# Shaping an antibody interface against a Dps protein

The target is DNA protection during starvation protein 1, a member of the Dps family of bacterial stress proteins. The site is largely helical, comprising residues from D45 to R55 and from K143 to A162, together with K120 and I121 and the loop residues A122 and T123.

The binder is an antibody Fv, numbered sequentially along each chain. Its residues are marked heavy or light, and unmarked residues belong to the target. All structures and effects described here are computed, with no experimental measurement. Each design is built on the best so far, the incumbent, and compared with it.

Target sequence: MAKAPKKSSPASSAGKVPKKGGAVVAQESGSRNAPIINIGIERQDRAAIAEGLSRVLADTYTLYLTTHNFHWNVTGPHFNSLHAMFMGQYTELWGATDVLAERIRALGHYAPGSYAEFSKIATVPDVPQNPPKAMEMVRILVKGHETVSRIAREFIPVAEEAGDDPTADMLTARCTVHDQTAWMLRSLLED

Starting antibody: VH: QVQLVQSEAEVKKPGSSVKVSCKASGGKKSSRLISWVRQAPGQGLEWMGGIYLKYGSANYAQKFQGRVTITADKSTSTAYMELSSLRSEDTAVYYCARISFKRSGKVYFFLDYWGQGTLVTVSS VL: DIQMTQSPSSLSASVGDRVTITCRASQSVLSNLNWYQQKPGKAPKLLIYAASILQSGVPSRFSGSGSGTDFTLTISSLQPEDFATYYCQQFFHPIRTFGQGTKVEIK

The predicted pose of the binder on its target:
Amino acid sequence: MAKAPKKSSPASSAGKVPKKGGAVVAQESGSRNAPIINIGIERQDRAAIAEGLSRVLADTYTLYLTTHNFHWNVTGPHFNSLHAMFMGQYTELWGATDVLAERIRALGHYAPGSYAEFSKIATVPDVPQNPPKAMEMVRILVKGHETVSRIAREFIPVAEEAGDDPTADMLTARCTVHDQTAWMLRSLLED
Amino acid sequence: QVQLVQSEAEVKKPGSSVKVSCKASGGKKSSRLISWVRQAPGQGLEWMGGIYLKYGSANYAQKFQGRVTITADKSTSTAYMELSSLRSEDTAVYYCARISFKRSGKVYFFLDYWGQGTLVTVSS
Amino acid sequence: DIQMTQSPSSLSASVGDRVTITCRASQSVLSNLNWYQQKPGKAPKLLIYAASILQSGVPSRFSGSGSGTDFTLTISSLQPEDFATYYCQQFFHPIRTFGQGTKVEIK
């Protein structure tokens, strides 16, 4: 039997909620009278996990766009290999966005899905306005993959403590992919 | 209740390495996250990196990448921070601290329990 | 990295004074900002997390406010034991950063 608070907290000192520019957080989904989600994860825990997953999604999508952009714009003597490598990488990232977003949905929250929403919560930098040289593209992607791995890793214990082992497993799998991709990219920077 | 006990102060020569330990007790073992923070004499706090003891996975601040290695021994609930190629500027107190979080609708992280600190002095 | 800038670097105040310390982030950290107190020779102590939530056991004279890039720590009536250095820290980006600190001295 889950312990519910006996009473709601008094109204906070910020009783009104200013919504200038629209802060973006994964919002709880479902219509009035929608069936109660009964998957063994409490409602407040589902909200917290959905927030964490939304941040990973935003970074994954940002890194996806950057990698796709670099696939279009890479030049130089390593064009063939980098063009092909970036394609494989953005394809993997594209698939990961769907996996992350659908877990957010399964937890009863809407996934963020616009550039404006992503830009407010992402920690991976936006795509550079002008294409960098090929080896700088590689450096940017190394840092991007490391950043996503780090943010995903932070939310593993959050999911575990809430009893959401499927989310913890999913985030662990993302770390594995990002760490391996960063290693492969980093190897291009060695003499 | 959570306690973090660090290894003793050390004096090191430039170019050598130091390995500081941090033994954690209390709290949930599966969620134990440890940060390392240093403070040079008269200076502010500087985050170095962290580790999730359960899996031994570590992250590092950019400034220290390549010189710091953070590891863990899950069986003893001990985290280690090793700093190599020591310079006089590395003279500092090195703290370990537990990363904790709240998950009531949102997730917020913070450092609520700190070790006593380990002074590392780098001199010739 | 997200740079955290505190102001002032130091201040002197009398017991009973209202003290205000500011912290500015180089980019938005939403509400992911913590405040720590450190006394000489001691490890830091968490005062406030999530910009405004007081840690258990911290006196109610401490309060925090702000979001995005601009944050404030307030001590409503300074006490002798509040003689310390105060640090802000963002916990939004995986690479954590501290402000440079604000030393509070009693006149």

## Light CDR-L3 and the heavy-chain contacts

Light F92→L/P94→R brings a large predicted loss. Originally, light F92 rests against R55, I121 and T123, with a backbone hydrogen bond to R55, while light P94 meets T123, R150 and I151. An arginine beside R150 could be repelled, but the complex cannot be placed reliably enough to tell.

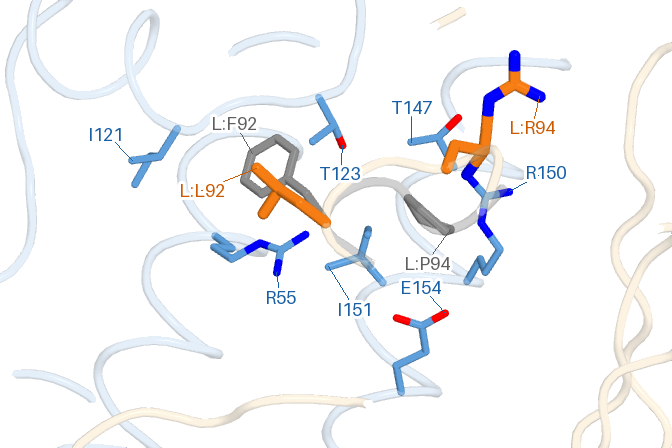
Light F92→L/P94→R near R55, I121, T123, R150 and I151, with old side chains gray, new ones orange and target residues blue. These views use one predicted model apiece and draw its polar contacts as dashes; a bond that most other predictions lack is treated as absent in the text.

With heavy K54→D/light H93→R, predicted affinity falls sharply. Light R93 still lies against T123, but heavy D54 gives up the lysine's salt bridge to E160, and heavy Y55 loses its hydrogen bond there too. Placing one acid near another is the likely cost.

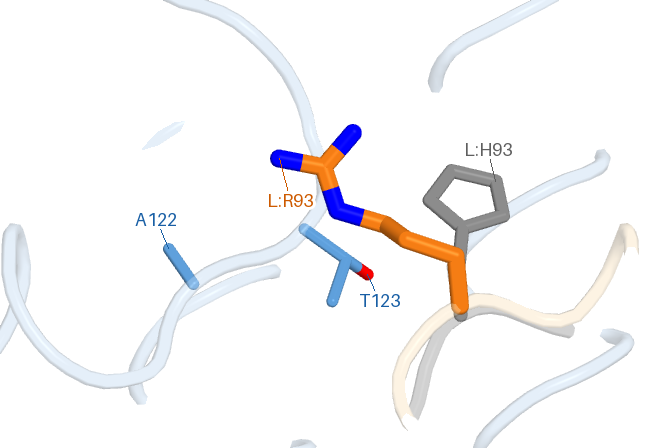
Light H93→R beside A122 and T123.

Heavy Y55→I/F109→S comes out behind in the prediction. Isoleucine cannot supply the tyrosine's hydrogen bond to E160, and serine is probably too small to cover E154, F155 and V158 as the phenylalanine does. Neither keeps a stable contact.

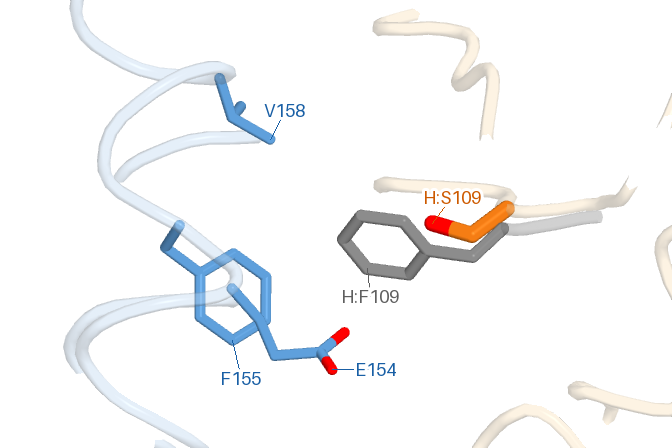
Heavy F109→S with E154, F155 and V158.

For light L30→F/F92→Q, predicted affinity is much lower. Light F30 settles more fully against K120 and I121, but light Q92 only grazes the surface its predecessor covered and loses the backbone bond to R55. The salt bridge from heavy R103 to E161 and the backbone bond from heavy V107 to E51 also go. The new ring apparently cannot compensate for the missing one.

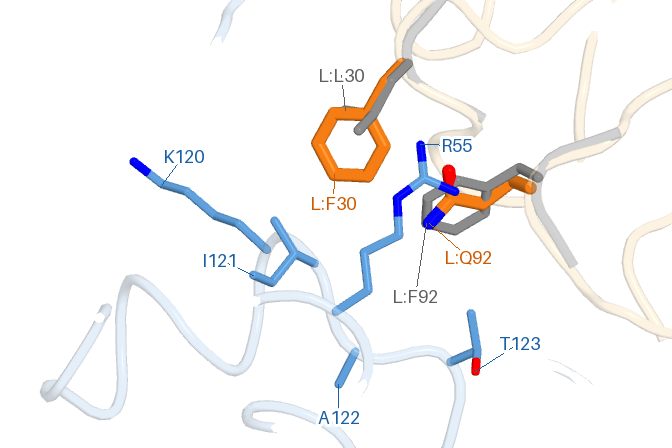
Light L30→F/F92→Q near R55, K120, I121 and T123.

The predicted effect of heavy Y52→T/F101→W is negative. Tryptophan retains the phenylalanine's contacts with P157, V158 and E161. The short threonine, however, loses the tyrosine's contacts with I156 and P157 and its hydrogen bond to E160, which may explain the decline.

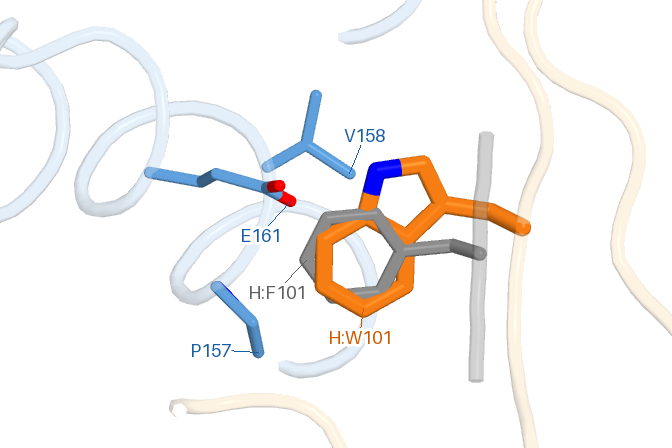
Heavy F101→W against P157, V158 and E161.

Heavy R103→H/light F92→I comes out far behind in the prediction. Heavy R103 forms salt bridges with D45 and E161, which a shorter, mostly neutral histidine is ill suited to replace, and light 92 again loses its ring. The modelled arrangement is too uncertain to reveal new contacts.

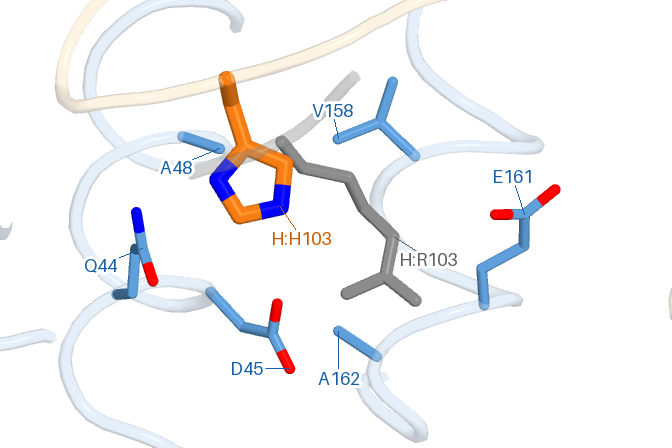
Heavy R103→H near D45, V158, E161 and A162.

## The R150 region and the interface margins

Heavy L33→M/light P94→T yields a predicted gain and becomes the incumbent. Methionine touches P157 much as leucine did. Light T94 gives up the proline's contact with T123 but stays against R150 and I151 and adds a hydrogen bond to R150. That bond plausibly drives the gain, though the changes are not tested separately.

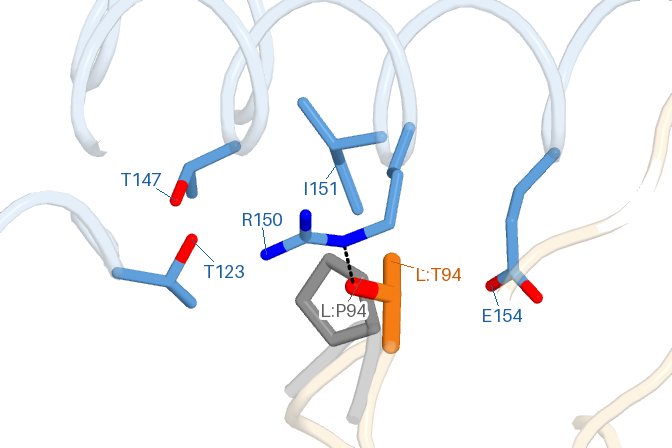
Light P94→T beside T123, R150 and I151.

Predicted affinity falls with heavy S104→D/light R96→P. Heavy 104 remains marginal, brushing Q44 and now A23, whereas proline removes the salt bridge from light R96 to E154. This loss, along with that of the heavy M33 contact with P157, seems to outweigh a new bridge from heavy K29 to E161.

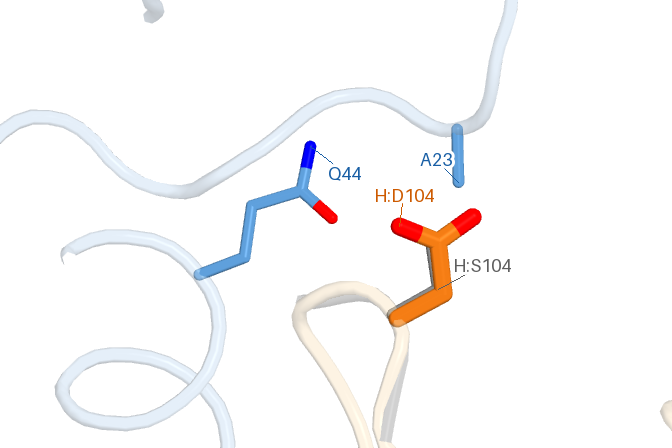
Heavy S104→D near A23 and Q44.

Light T94→I/I95→A produces a large predicted loss. Light I94 still sits against R150 and I151 but has no hydroxyl for the hydrogen bond, and light A95 loses a faint contact with R150. Nonpolar contact alone seems a poor substitute here.

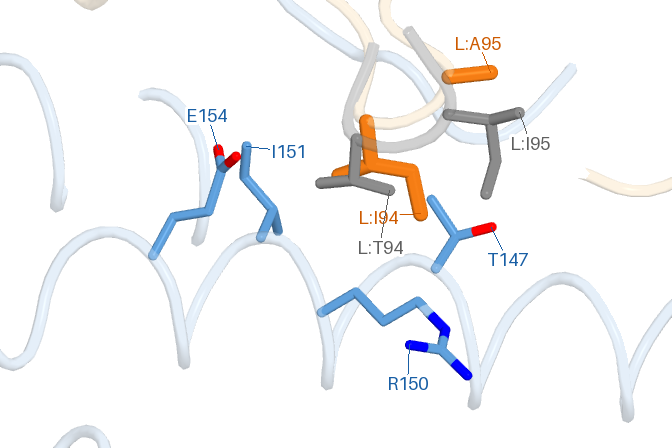
Light T94→I/I95→A near R150 and I151.

After light F92→S/H93→S, predicted affinity is far lower. Light S92 scarcely reaches R55 and T123 and lacks the backbone bond, while light S93 no longer holds against T123. Small side chains probably leave this patch uncovered.

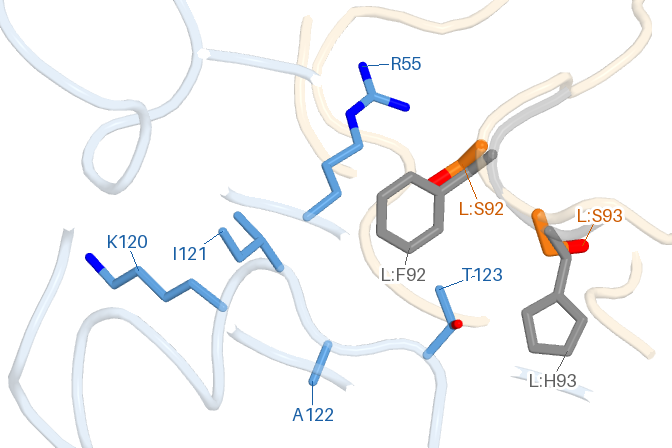
Light F92→S/H93→S facing R55, I121 and T123.

The prediction puts heavy S31→K/light T94→L behind. Lysine makes fuller contact with E161, and leucine reaches E154 as well as R150 and I151. Yet light 94 again loses its hydrogen bond, and heavy F109 loses contact with E154. New bonds to R150 from heavy N59 and the backbone of heavy A58 apparently do not make up the difference.

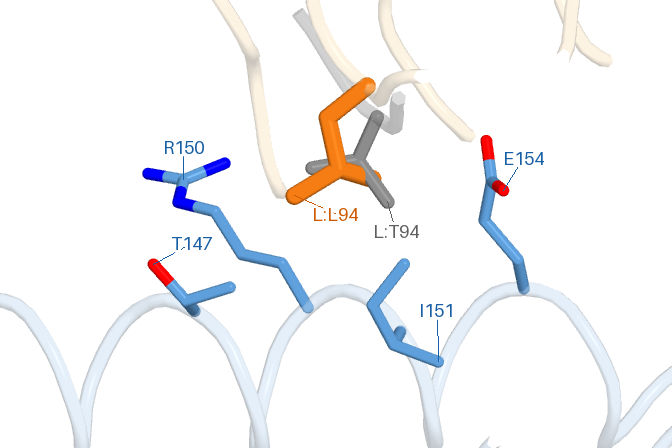
Light T94→L with R150, I151 and E154.

With heavy S104→I/light F91→A, predicted affinity rises, and both changes enter the incumbent. Heavy 104 loses its slight touch on Q44, and light 91 has no stable target contact before or after. Heavy Y52 now leans on I156, but the contacts do not clearly explain the gain.

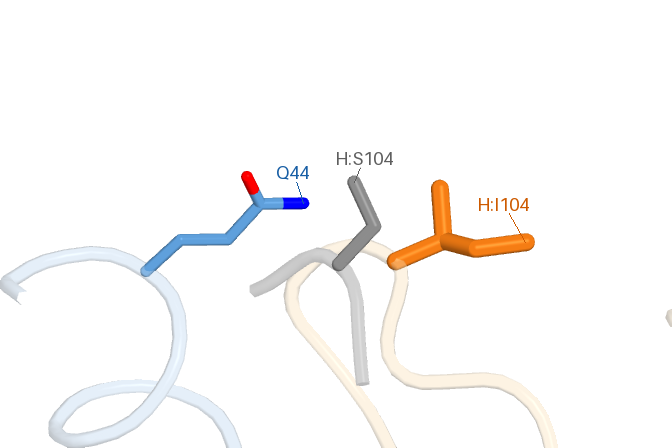
Heavy S104→I near Q44.

## Heavy CDR-H3 and the R55 patch

Heavy F101→Y/K106→T gives a predicted loss. Threonine preserves the contact with E51. Tyrosine adds a hydrogen bond to E161 but leaves P157, while heavy R103 loses its contacts with V158 and E161, including the salt bridge. The hydroxyl may compete with the arginine for that acid.

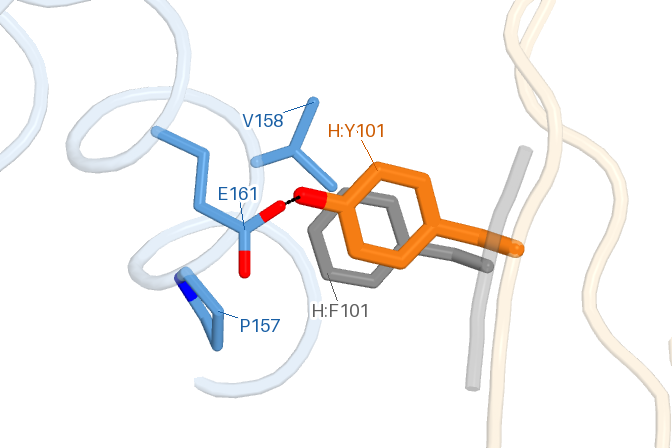
Heavy F101→Y beside P157, V158 and E161.

Predicted affinity is also lower for heavy Y55→A/F101→L. Alanine abandons weak contacts around E160, and leucine only skims V158 and E161. Heavy R103 loses close contact with that same pair, suggesting that the ring at heavy 101 helps support its neighbour.

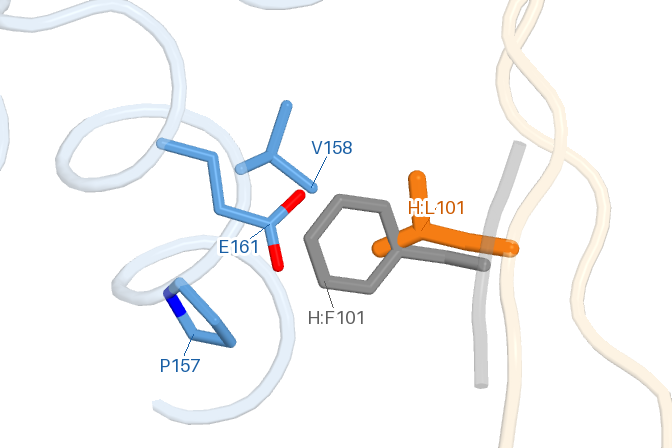
Heavy F101→L with P157, V158 and E161.

Heavy G105→N/F109→Y leaves predicted affinity about level, so the incumbent stays. Asparagine, like glycine, only brushes A47, A48 and E51. Tyrosine keeps E154 and V158 and trades contact with F155 for a hydrogen bond to the E154 backbone, perhaps an even exchange.

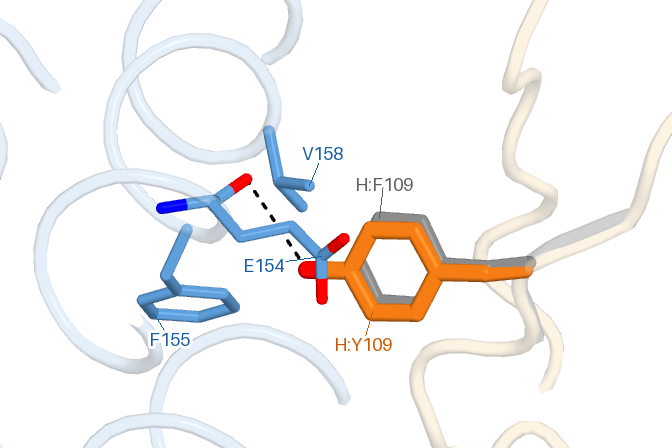
Heavy F109→Y against E154, F155 and V158.

For light F92→W/I95→W, the predicted effect is negative. Light W92 keeps the phenylalanine's contacts, including the backbone bond to R55, and light W95 remains against R150. The losses are in the heavy chain: Y52 leaves I156, R103 leaves V158, and S57 loses its hydrogen bond to R153. The added bulk may shift how the antibody sits.

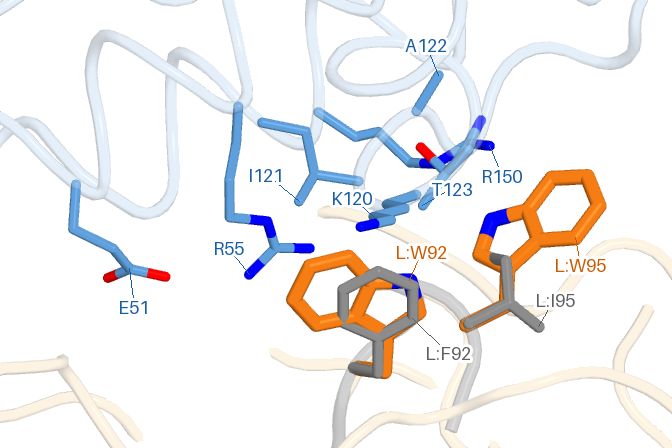
Light F92→W/I95→W near R55, I121, T123 and R150.

Heavy V107→T/light N32→Y comes out ahead in the prediction and is kept. Threonine, similar in shape to valine, retains F155, V158 and the backbone bond to E51 while adding a hydrogen bond to the A48 backbone. Light 32, previously without a stable contact, now hydrogen-bonds to E51 and lies against R55, and heavy R32 gains a salt bridge to E161. Together these seem to outweigh heavy Y52 losing I156, P157 and E160.

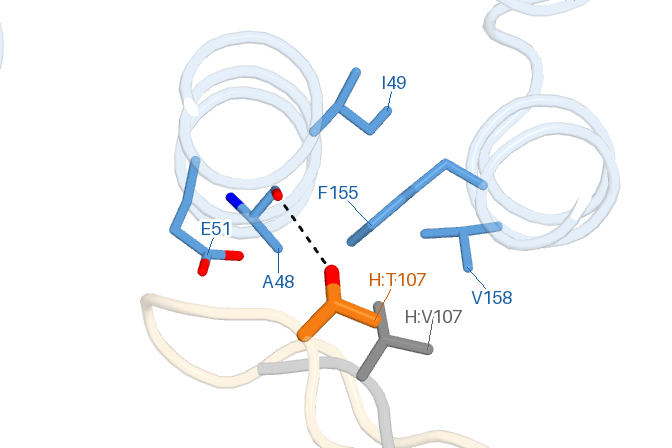
Heavy V107→T among A48, E51, F155 and V158.

## The resulting interface

This last design is the best overall, with a confidently modelled interface and much higher predicted affinity than the start. It carries heavy L33→M/S104→I/V107→T and light N32→Y/F91→A/P94→T.

Final antibody: VH: QVQLVQSEAEVKKPGSSVKVSCKASGGKKSSRMISWVRQAPGQGLEWMGGIYLKYGSANYAQKFQGRVTITADKSTSTAYMELSSLRSEDTAVYYCARISFKRIGKTYFFLDYWGQGTLVTVSS VL: DIQMTQSPSSLSASVGDRVTITCRASQSVLSYLNWYQQKPGKAPKLLIYAASILQSGVPSRFSGSGSGTDFTLTISSLQPEDFATYYCQQAFHTIRTFGQGTKVEIK

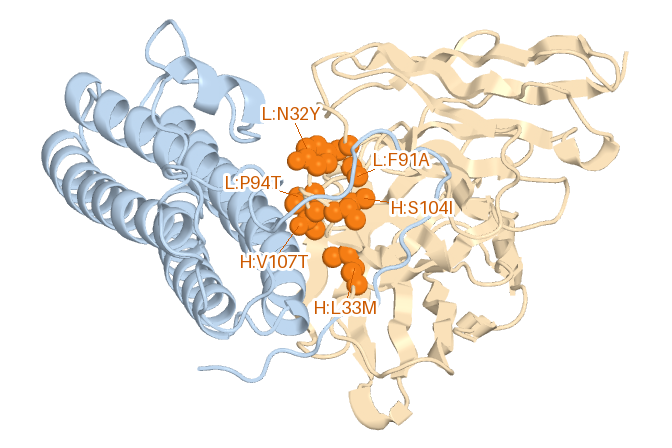
The final complex, with the target pale blue, the binder pale orange and side chains that differ from the start as orange spheres.

Because every change comes paired with another, preferences at single positions are inferences. The predictions favor aromatic cover of the target's nonpolar patches: phenylalanine at light 92 over R55, I121 and T123, phenylalanine at heavy 101 over P157 and V158, and phenylalanine or tyrosine at heavy 109 over E154 and V158. They favor positive partners for its acids, with heavy R103 at D45, heavy K54 at E160, heavy R32 at E161 and light R96 at E154. Hydroxyl groups appear useful where they find a partner: light T94 at R150, heavy T107 at the A48 backbone, light Y32 at E51 and heavy Y55 at E160.

The predictions argue against removing those rings or salt bridges, placing an acid near E160, putting a larger nonpolar side chain in place of light T94, or crowding CDR-L3 with tryptophans.